# Swapping residues in a minibinder against an ImmA/IrrE family metallo-endopeptidase

The starting design is a 66-residue minibinder that lays its first helix across its target, an ImmA/IrrE family metallo-endopeptidase from Micrococcaceae. Its second helix and loops add further contacts.

Target: MFDPWAIIGANPWIEIHHVRMPEGKPGATDGQRIIWLDERLTARERRCVLTHELIHLQYEHSECQAPKVERRVRTETSHLLIPWPELAKVQIADLSSLAEELNVTVQVLEDRLFALSPLEVDLLRERGVTISSDVSW

Starting design: QSRKDLFKQLAGDALEDQKANYLDLKKAGKLPPKKDRRAAMKATAESDGQDDEEFFEEFFSWMDKQ

The predicted pose of the binder on its target:
């Protein structure tokens, strides 16, 4: 299972600051060496937000990114947190239960499902994986 | 400390994931035709956000041996 805190431990040059963040902004990075995380995040939320900010930091994103770039970061986040083997073996009827099992937010799970290729969708269906979703792929 | 260590750690996890996906497609008999395979697998990784040249070189080297 991917653990962004193990990444932090391996990269001690990265500074983590737990602070009250503005509403609607659960995390941020300076694109250099600092990540800010909203202190009110649950452990599951923090796992997802930290991963997201690590990817921004990796790409040296120091400012707000265009929607297309942000979508790419969200997609990459979802792949790190939900590897194909974990997704391919799951048979859960609803997103909330599946997100809890995978230890991710529903948003991360939705991003993962949105990124599925037609071949991957076909393979999941063949294996009897059924996921009810309110979100278009 | 080195930013390239961070990149390598994150890219390594993505590479193992792409390999697992490839093997599942192969097991199910759903791999694209050999002549189209490289392009199809590249497109899959690119839709997942991957654009690192070293990632693709390593993946395709591994894939060609499968």
């Amino acid at each position: 299972m991917f653990d962004p805190w193990a990444i932090i431990g391996a990269n001690p040059w990265i500074e983590i600051h737990h602070v009250r963040m503005p509403e609607g902004k659960p995390g941020a990075t300076d694109g250099q060496r600092i990540i800010w995380l909203d202190e009110r995040l649950t452990a599951r939320e923090r796992r997802c937000v930290l991963t997201h900010e690590l990817i921004h930091l990796q790409y040296e994103h120091s400012e707000c990114q265009a929607p297309k770039v942000e979508r790419r970061v969200r997609t990459e986040t979802s792949h790190l947190l939900i590897p194909w083997p974990e997704l391919a073996k799951v048979q859960i009827a609803d997103l909330s239960s599946l997100a809890e099992e995978l230890n991710v937010t529903v948003q991360v799970l939705e991003d993962r499902l949105f990124a599925l290729s037609p071949l991957e969708v076909d393979l999941l269906r063949e294996r009897g994986v059924t996921i009810s979703s309110d979100v278009s792929w | 400390q080195s930013r390239k260590d961070l990149f390598k750690q994150l890219a390594g996890d993505a590479l193992e994931d792409q390999k697992a996906n490839y093997l599942d497609l192969k097991k199910a008999g759903k791999l694209p035709p050999k002549k189209d395979r490289r392009a199809a697998m590249k497109a899959t990784a690119e839709s997942d956000g991957q654009d690192d040249e070293e990632f693709f070189e390593e993946f395709f080297s591994w894939m060609d041996k499968q």

Along the first helix, the binder's Leu6 and Leu10 meet a target patch that includes Phe2, Trp13 and Gln58, while its Asp17, Asn21 and Asp24 gather around target Trp84. The second helix reaches target His79. All structures here are computed, so every effect on binding is a prediction rather than a measurement.

## 1. What does Ser2→Leu do at the start of the first helix?

Binder Ser2 only grazes target Asn11 and Trp13. The mutant is expected to be a weaker binder than the starting design, so serine stays. No reliable bound arrangement emerges for it, which leaves the loss unexplained by contacts.

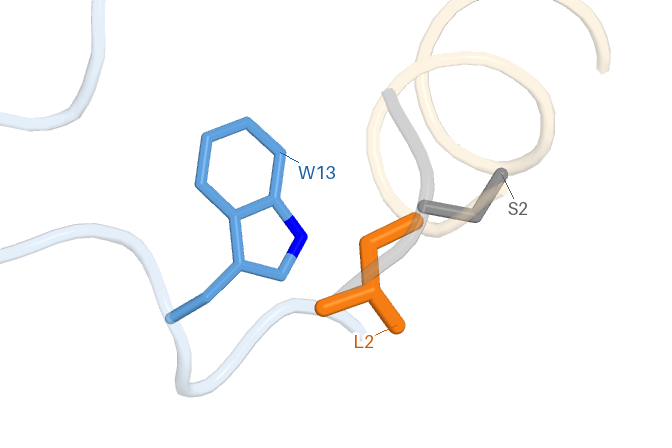
Ser2→Leu near target Trp13, with the old side chain in gray, the new one in orange and the target residue in blue. Here and below, any dashes link polar atoms that lie close in one sampled model; a bond that most other predictions lack is treated as absent in the text.

## 2. How does the longer acid of Asp48→Glu fare?

Asp48, on the binder's second helix, rests against target His79 and hydrogen-bonds to it. Predicted affinity is about the same, and the swap is not kept. Glutamate preserves both interactions, with its negative charge close to that of target Glu120.

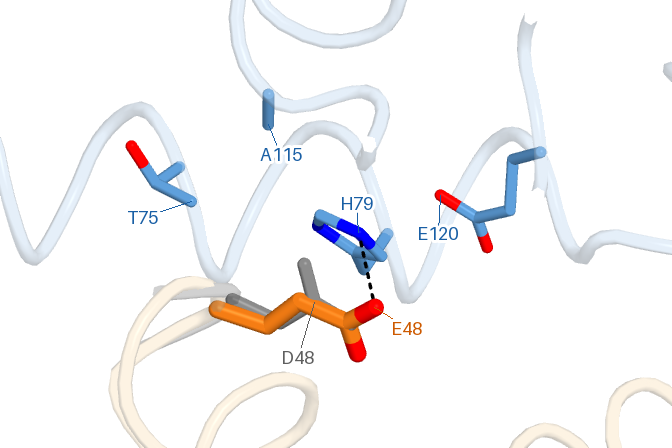
Asp48→Glu among target Thr75, His79, Ala115 and Glu120.

## 3. What happens when Phe7→Lys trades a ring for a charge?

Phe7, on the binder's first helix, lies against target Gln58. The swap is expected to enhance affinity, making this the best design so far. Lysine still meets Gln58, and binder Arg3 gains contact with target Trp13. A flexible, positive side chain may suit this polar spot near target Glu60 better than a ring, though lysine forms no modeled salt bridge.

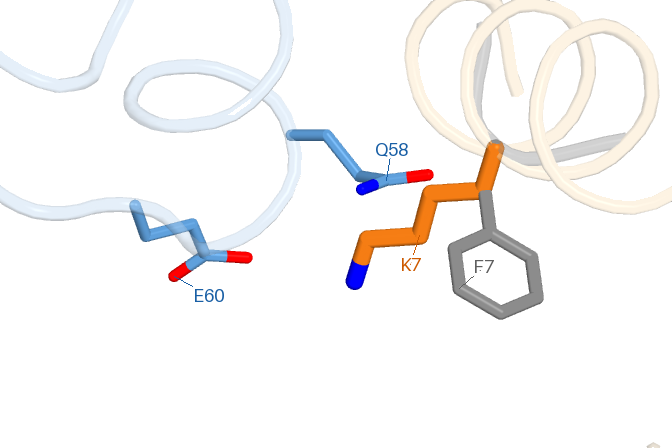
Phe7→Lys beside target Gln58 and Glu60.

## 4. Does removing a methyl group with Ala28→Gly matter?

Binder Ala28, late in the first helix, just brushes target Leu123 and Glu126. Little change in affinity is expected, so alanine remains. Glycine is equally peripheral. Elsewhere, the backbone of binder Gly49 gains a hydrogen bond to target Arg72, while binder Asp17 loses its packing against target Trp84.

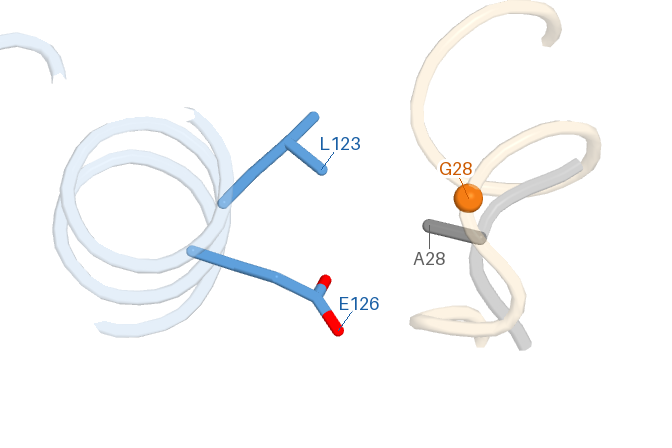
Ala28→Gly near target Leu123 and Glu126.

## 5. What follows from Asp17→Ile in the middle of the first helix?

Binder Asp17 sits against target Pro83 and Trp84 and hydrogen-bonds to the Trp84 backbone. This mutant is expected to be a much weaker binder and is set aside. Its position on the target is too uncertain to describe. Isoleucine's side chain cannot hydrogen-bond, so it may leave that backbone group without a partner.

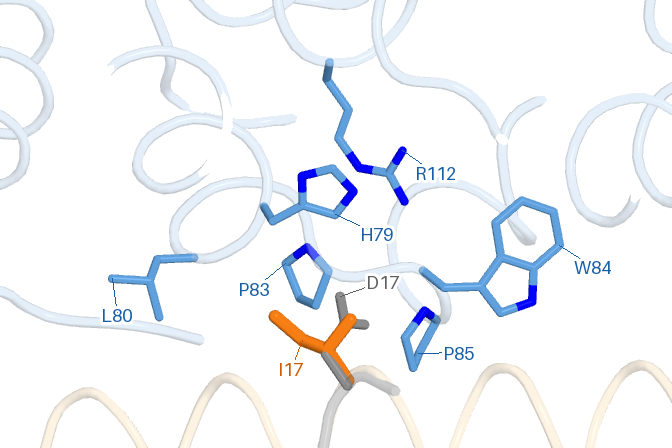
Asp17→Ile with target His79, Pro83, Trp84 and neighboring residues.

## 6. How does the shorter side chain of Asp48→Ala fare?

Binder Asp48 touches and hydrogen-bonds to target His79, close to the like charge of target Glu120. The swap is expected to enhance affinity greatly and joins Lys7 in the best design so far. Alanine keeps the His79 contact without the hydrogen bond, and relief of charge repulsion probably outweighs that loss. This would also explain why glutamate brings no benefit. Binder Gly49 and Asp17 change contacts just as in the neutral Ala28→Gly mutant, so those shifts are unlikely to be the cause.

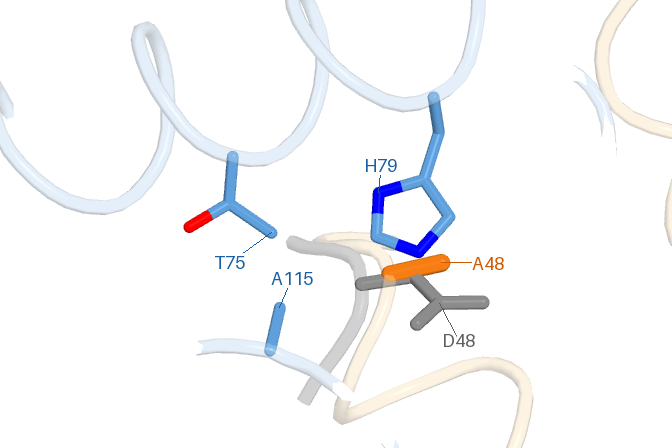
Asp48→Ala beside target Thr75, His79 and Ala115.

## 7. What does Pro32→Met do between the helices?

Pro32, in a binder loop, makes only glancing contact with target Leu119. A large reduction in affinity is expected, and proline is retained. Methionine finds no lasting partner on the target. So small a contact change hardly explains the result, but proline's rigid ring may help hold the loop in shape.

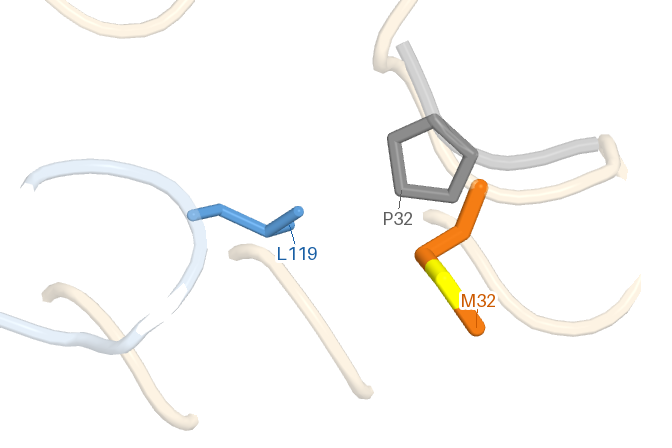
Pro32→Met near target Leu119.

## 8. What happens when Leu10→Ser introduces a hydroxyl?

Leu10, on the binder's first helix, nestles against target Phe2 and Gln58. The swap is expected to reduce affinity sharply and is dropped. Serine hydrogen-bonds to Gln58 but no longer reaches Phe2. Binder Leu6 and Asp13 also lose contact with target Asn11 and Phe2, respectively, and binder Lys30 loses a salt bridge to target Asp122. The new hydrogen bond apparently cannot replace leucine's nonpolar bulk.

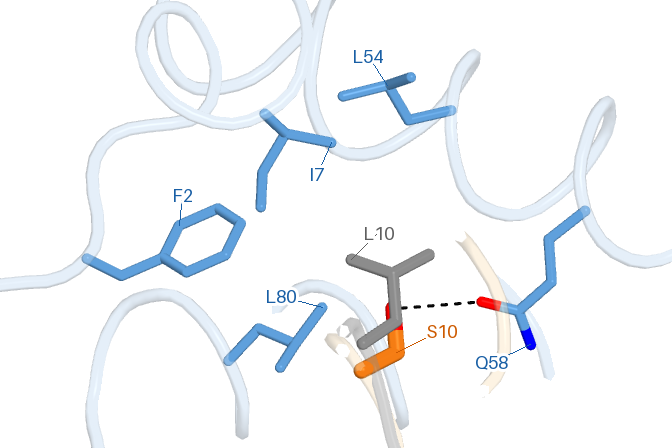
Leu10→Ser among target Phe2, Ile7, Leu54, Gln58 and Leu80.

## 9. Does the kind of positive group matter in Arg3→Lys?

Binder Arg3, early in the first helix, touches target Trp13, forms a salt bridge with target Glu60 and hydrogen-bonds to the target backbone at Gln32 and Leu57. The mutant is expected to bind about equally well, so arginine stays. Lysine keeps the salt bridge and the Trp13 contact, and bonds to the target backbone at Gly31 and Gln32. The two side chains seem able to fill much the same role.

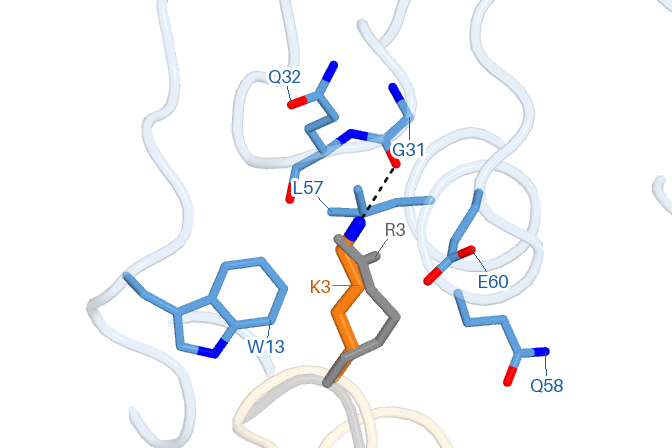
Arg3→Lys with target Trp13, Gly31, Gln32, Leu57 and Glu60.

## 10. How does the less polar side chain of Gln9→Met fare?

Gln9, on the binder's first helix, hydrogen-bonds to target Asn11. Affinity is expected to hold steady, and the swap is not carried forward. Methionine instead leans on target Ile7 and Ala10, perhaps trading the hydrogen bond for nonpolar contact of similar worth.

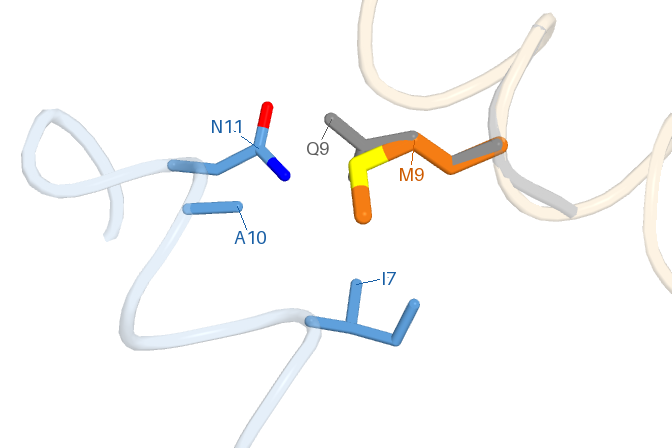
Gln9→Met beside target Ile7, Ala10 and Asn11.

## 11. What comes of replacing an amide through Asn21→Leu?

Binder Asn21, on the first helix, touches target Trp84 and hydrogen-bonds to target Glu120. The mutant is expected to be a stronger binder and becomes the best design so far. Leucine lies against both residues. Binder Asp17 gains a hydrogen bond to target His79, while binder Lys30 loses its salt bridge to target Glu126. Leucine plausibly suits the broad tryptophan ring better, and it also favors a helix more than asparagine does.

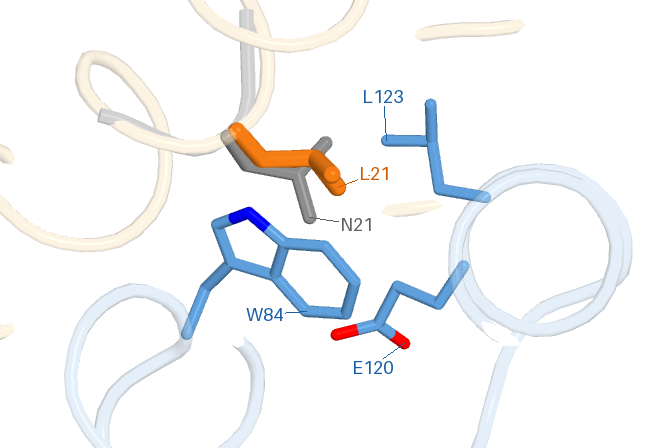
Asn21→Leu with target Trp84, Glu120 and Leu123.

## 12. What is the effect of Leu10→Pro?

Binder Leu10 still rests on target Phe2 and Gln58. A far weaker binder is expected, so leucine remains. Proline makes no stable contact with the target, and binder Gln9, Asp13 and Asp17 lose their links to target Asn11, Phe2 and His79, respectively. Like serine, proline gives up leucine's packing, and it probably distorts the helix too.

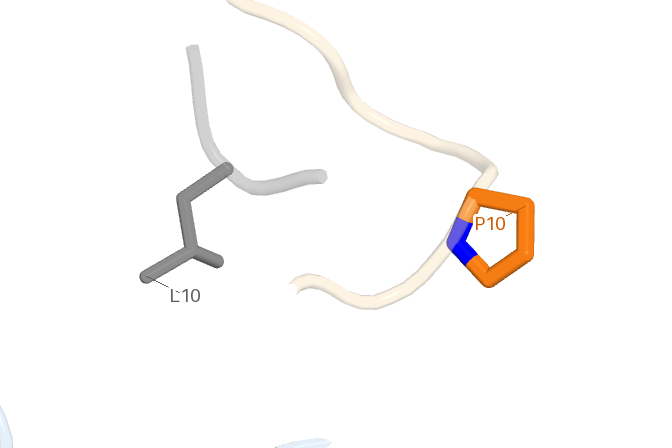
Leu10→Pro with the old binder laid onto the new pose and no target residue close enough to draw.

## 13. What does Asp51→Val do beyond the second helix?

In the best design so far, binder loop residue Asp51 only skims target Arg72. The swap is expected to leave affinity essentially unchanged and is not adopted. Valine settles against Arg72, but the backbone of binder Gly49 loses its hydrogen bond to that residue. The two changes may cancel.

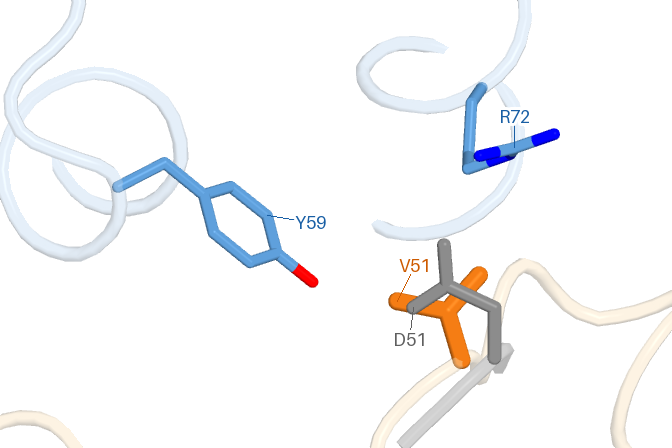
Asp51→Val near target Tyr59 and Arg72.

## 14. Does adding a hydroxyl with Ala48→Ser matter?

Binder Ala48 sits against target His79. The swap is expected to reduce affinity, so alanine is kept. Serine still touches His79 but gains no hydrogen bond, and binder Asp24 loses its packing against target Trp84. Because serine is uncharged, repulsion cannot be the whole story here. Alanine's nonpolar surface and preference for helices may count as well.

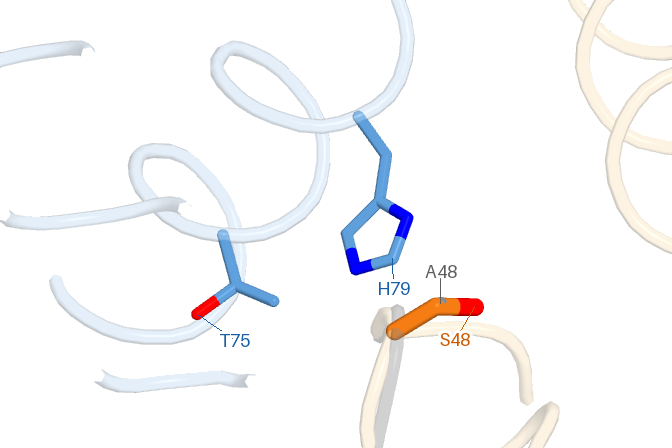
Ala48→Ser beside target Thr75 and His79.

## 15. How does the aromatic ring of Met41→Phe fare?

Met41, on the binder's second helix, scarcely reaches target Leu119. No real change in affinity is expected, and methionine stays. Phenylalanine makes fuller contact with Leu119, but binder Pro32 loses its own contact there, and binder Asp24 no longer rests on target Trp84. Packing seems to be redistributed with no net gain.

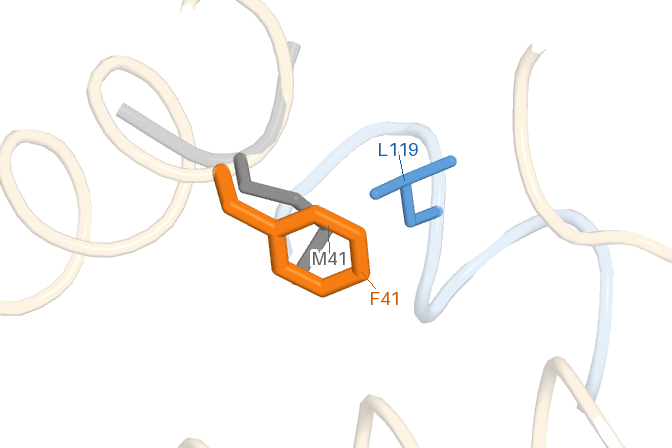
Met41→Phe next to target Leu119.

## 16. What happens when Asp17→Asn removes a charge?

Binder Asp17 now touches target Pro83 and hydrogen-bonds to target His79 and the backbone of target Trp84. The mutant is expected to be a comparable binder and is not carried forward. Asparagine loses the His79 bond but keeps the other interactions. Set beside the isoleucine result, this suggests that the backbone hydrogen bond matters more than the charge.

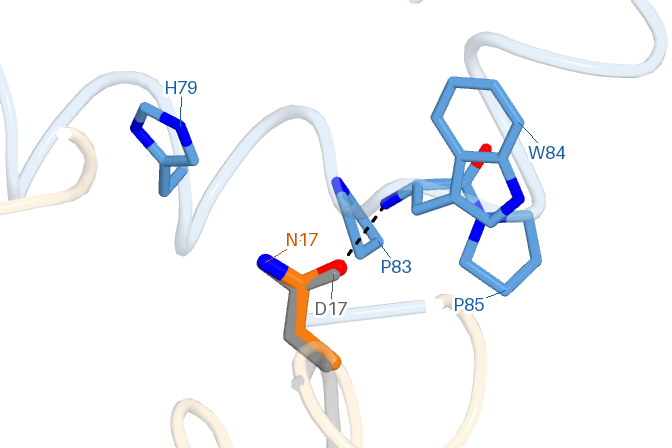
Asp17→Asn among target His79, Pro83, Trp84 and Pro85.

## 17. What does the branched side chain of Gln9→Thr bring?

Binder Gln9 holds its hydrogen bond to target Asn11. Predicted affinity hardly moves with the swap, so glutamine remains. Threonine gives up that bond and touches target Ile7, while binder Leu6 loses contact with Asn11. With methionine also tolerated, this position appears permissive.

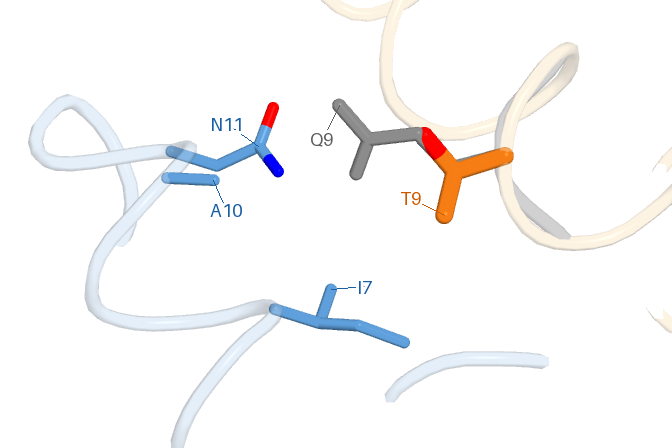
Gln9→Thr beside target Ile7, Ala10 and Asn11.

## 18. What follows from trimming a side chain with Arg3→Ala?

Binder Arg3 pairs with target Glu60, lies against target Gln32 and hydrogen-bonds to the target backbone at Gln32 and Leu57. The swap is expected to be roughly neutral for affinity and is not kept. Alanine retains only a nonionic contact with Glu60. Binder Leu6 trades target Asn11 for Leu54, and binder Asp24 loses packing against target Trp84. Arginine's polar bonds may be worth little overall, perhaps because water competes for the same groups.

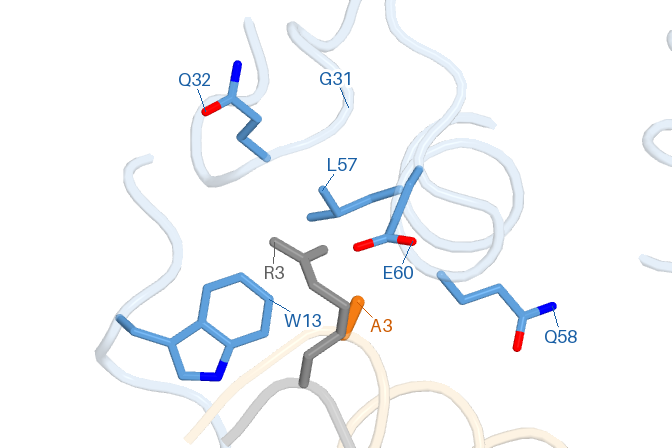
Arg3→Ala with target Trp13, Gln32, Leu57 and Glu60.

## Which design comes out best?

The best design carries Phe7→Lys, Asn21→Leu and Asp48→Ala. It is expected to be a much stronger binder than the start, and its interface is modeled with confidence.

Final design: QSRKDLKKQLAGDALEDQKALYLDLKKAGKLPPKKDRRAAMKATAESAGQDDEEFFEEFFSWMDKQ

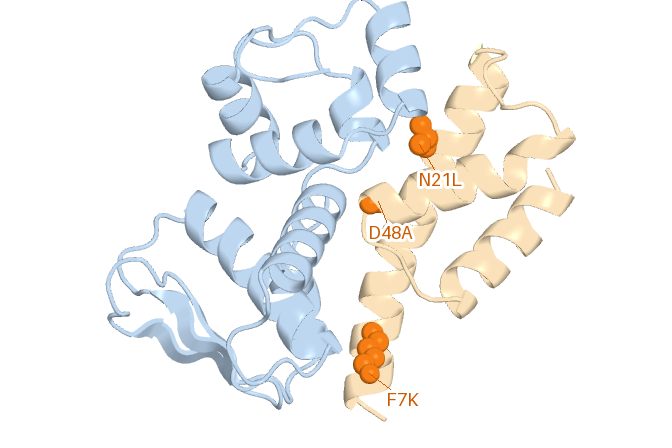
The whole final complex, with the target in pale blue, the binder in pale orange and the side chains from Phe7→Lys, Asn21→Leu and Asp48→Ala as orange spheres.

## What does this target want from a binder?

The predictions favor a first helix with nonpolar side chains at key points: leucine at binder position 10 against target Phe2 and Gln58, and leucine at position 21 against target Trp84. Between them, position 17 does best with aspartate or asparagine, which can hydrogen-bond to the Trp84 backbone. Lysine is preferred to phenylalanine at position 7, beside target Gln58. On the second helix, a small, nonpolar alanine at position 48, facing target His79, gives the largest predicted gain. Binder Leu6, Ala20, Asp24 and Leu25 also line the modeled interface, though no swap tests them.

The predictions disfavor serine or proline at binder position 10, isoleucine at 17, and an acid or serine at 48. They also favor keeping binder Pro32 over methionine and Ser2 over leucine, for reasons the contacts leave open. Binder positions 3, 9, 28, 41 and 51 tolerate the swaps tried, even where a salt bridge or hydrogen bond disappears, so a polar contact in a model need not be one that the predicted affinity depends on.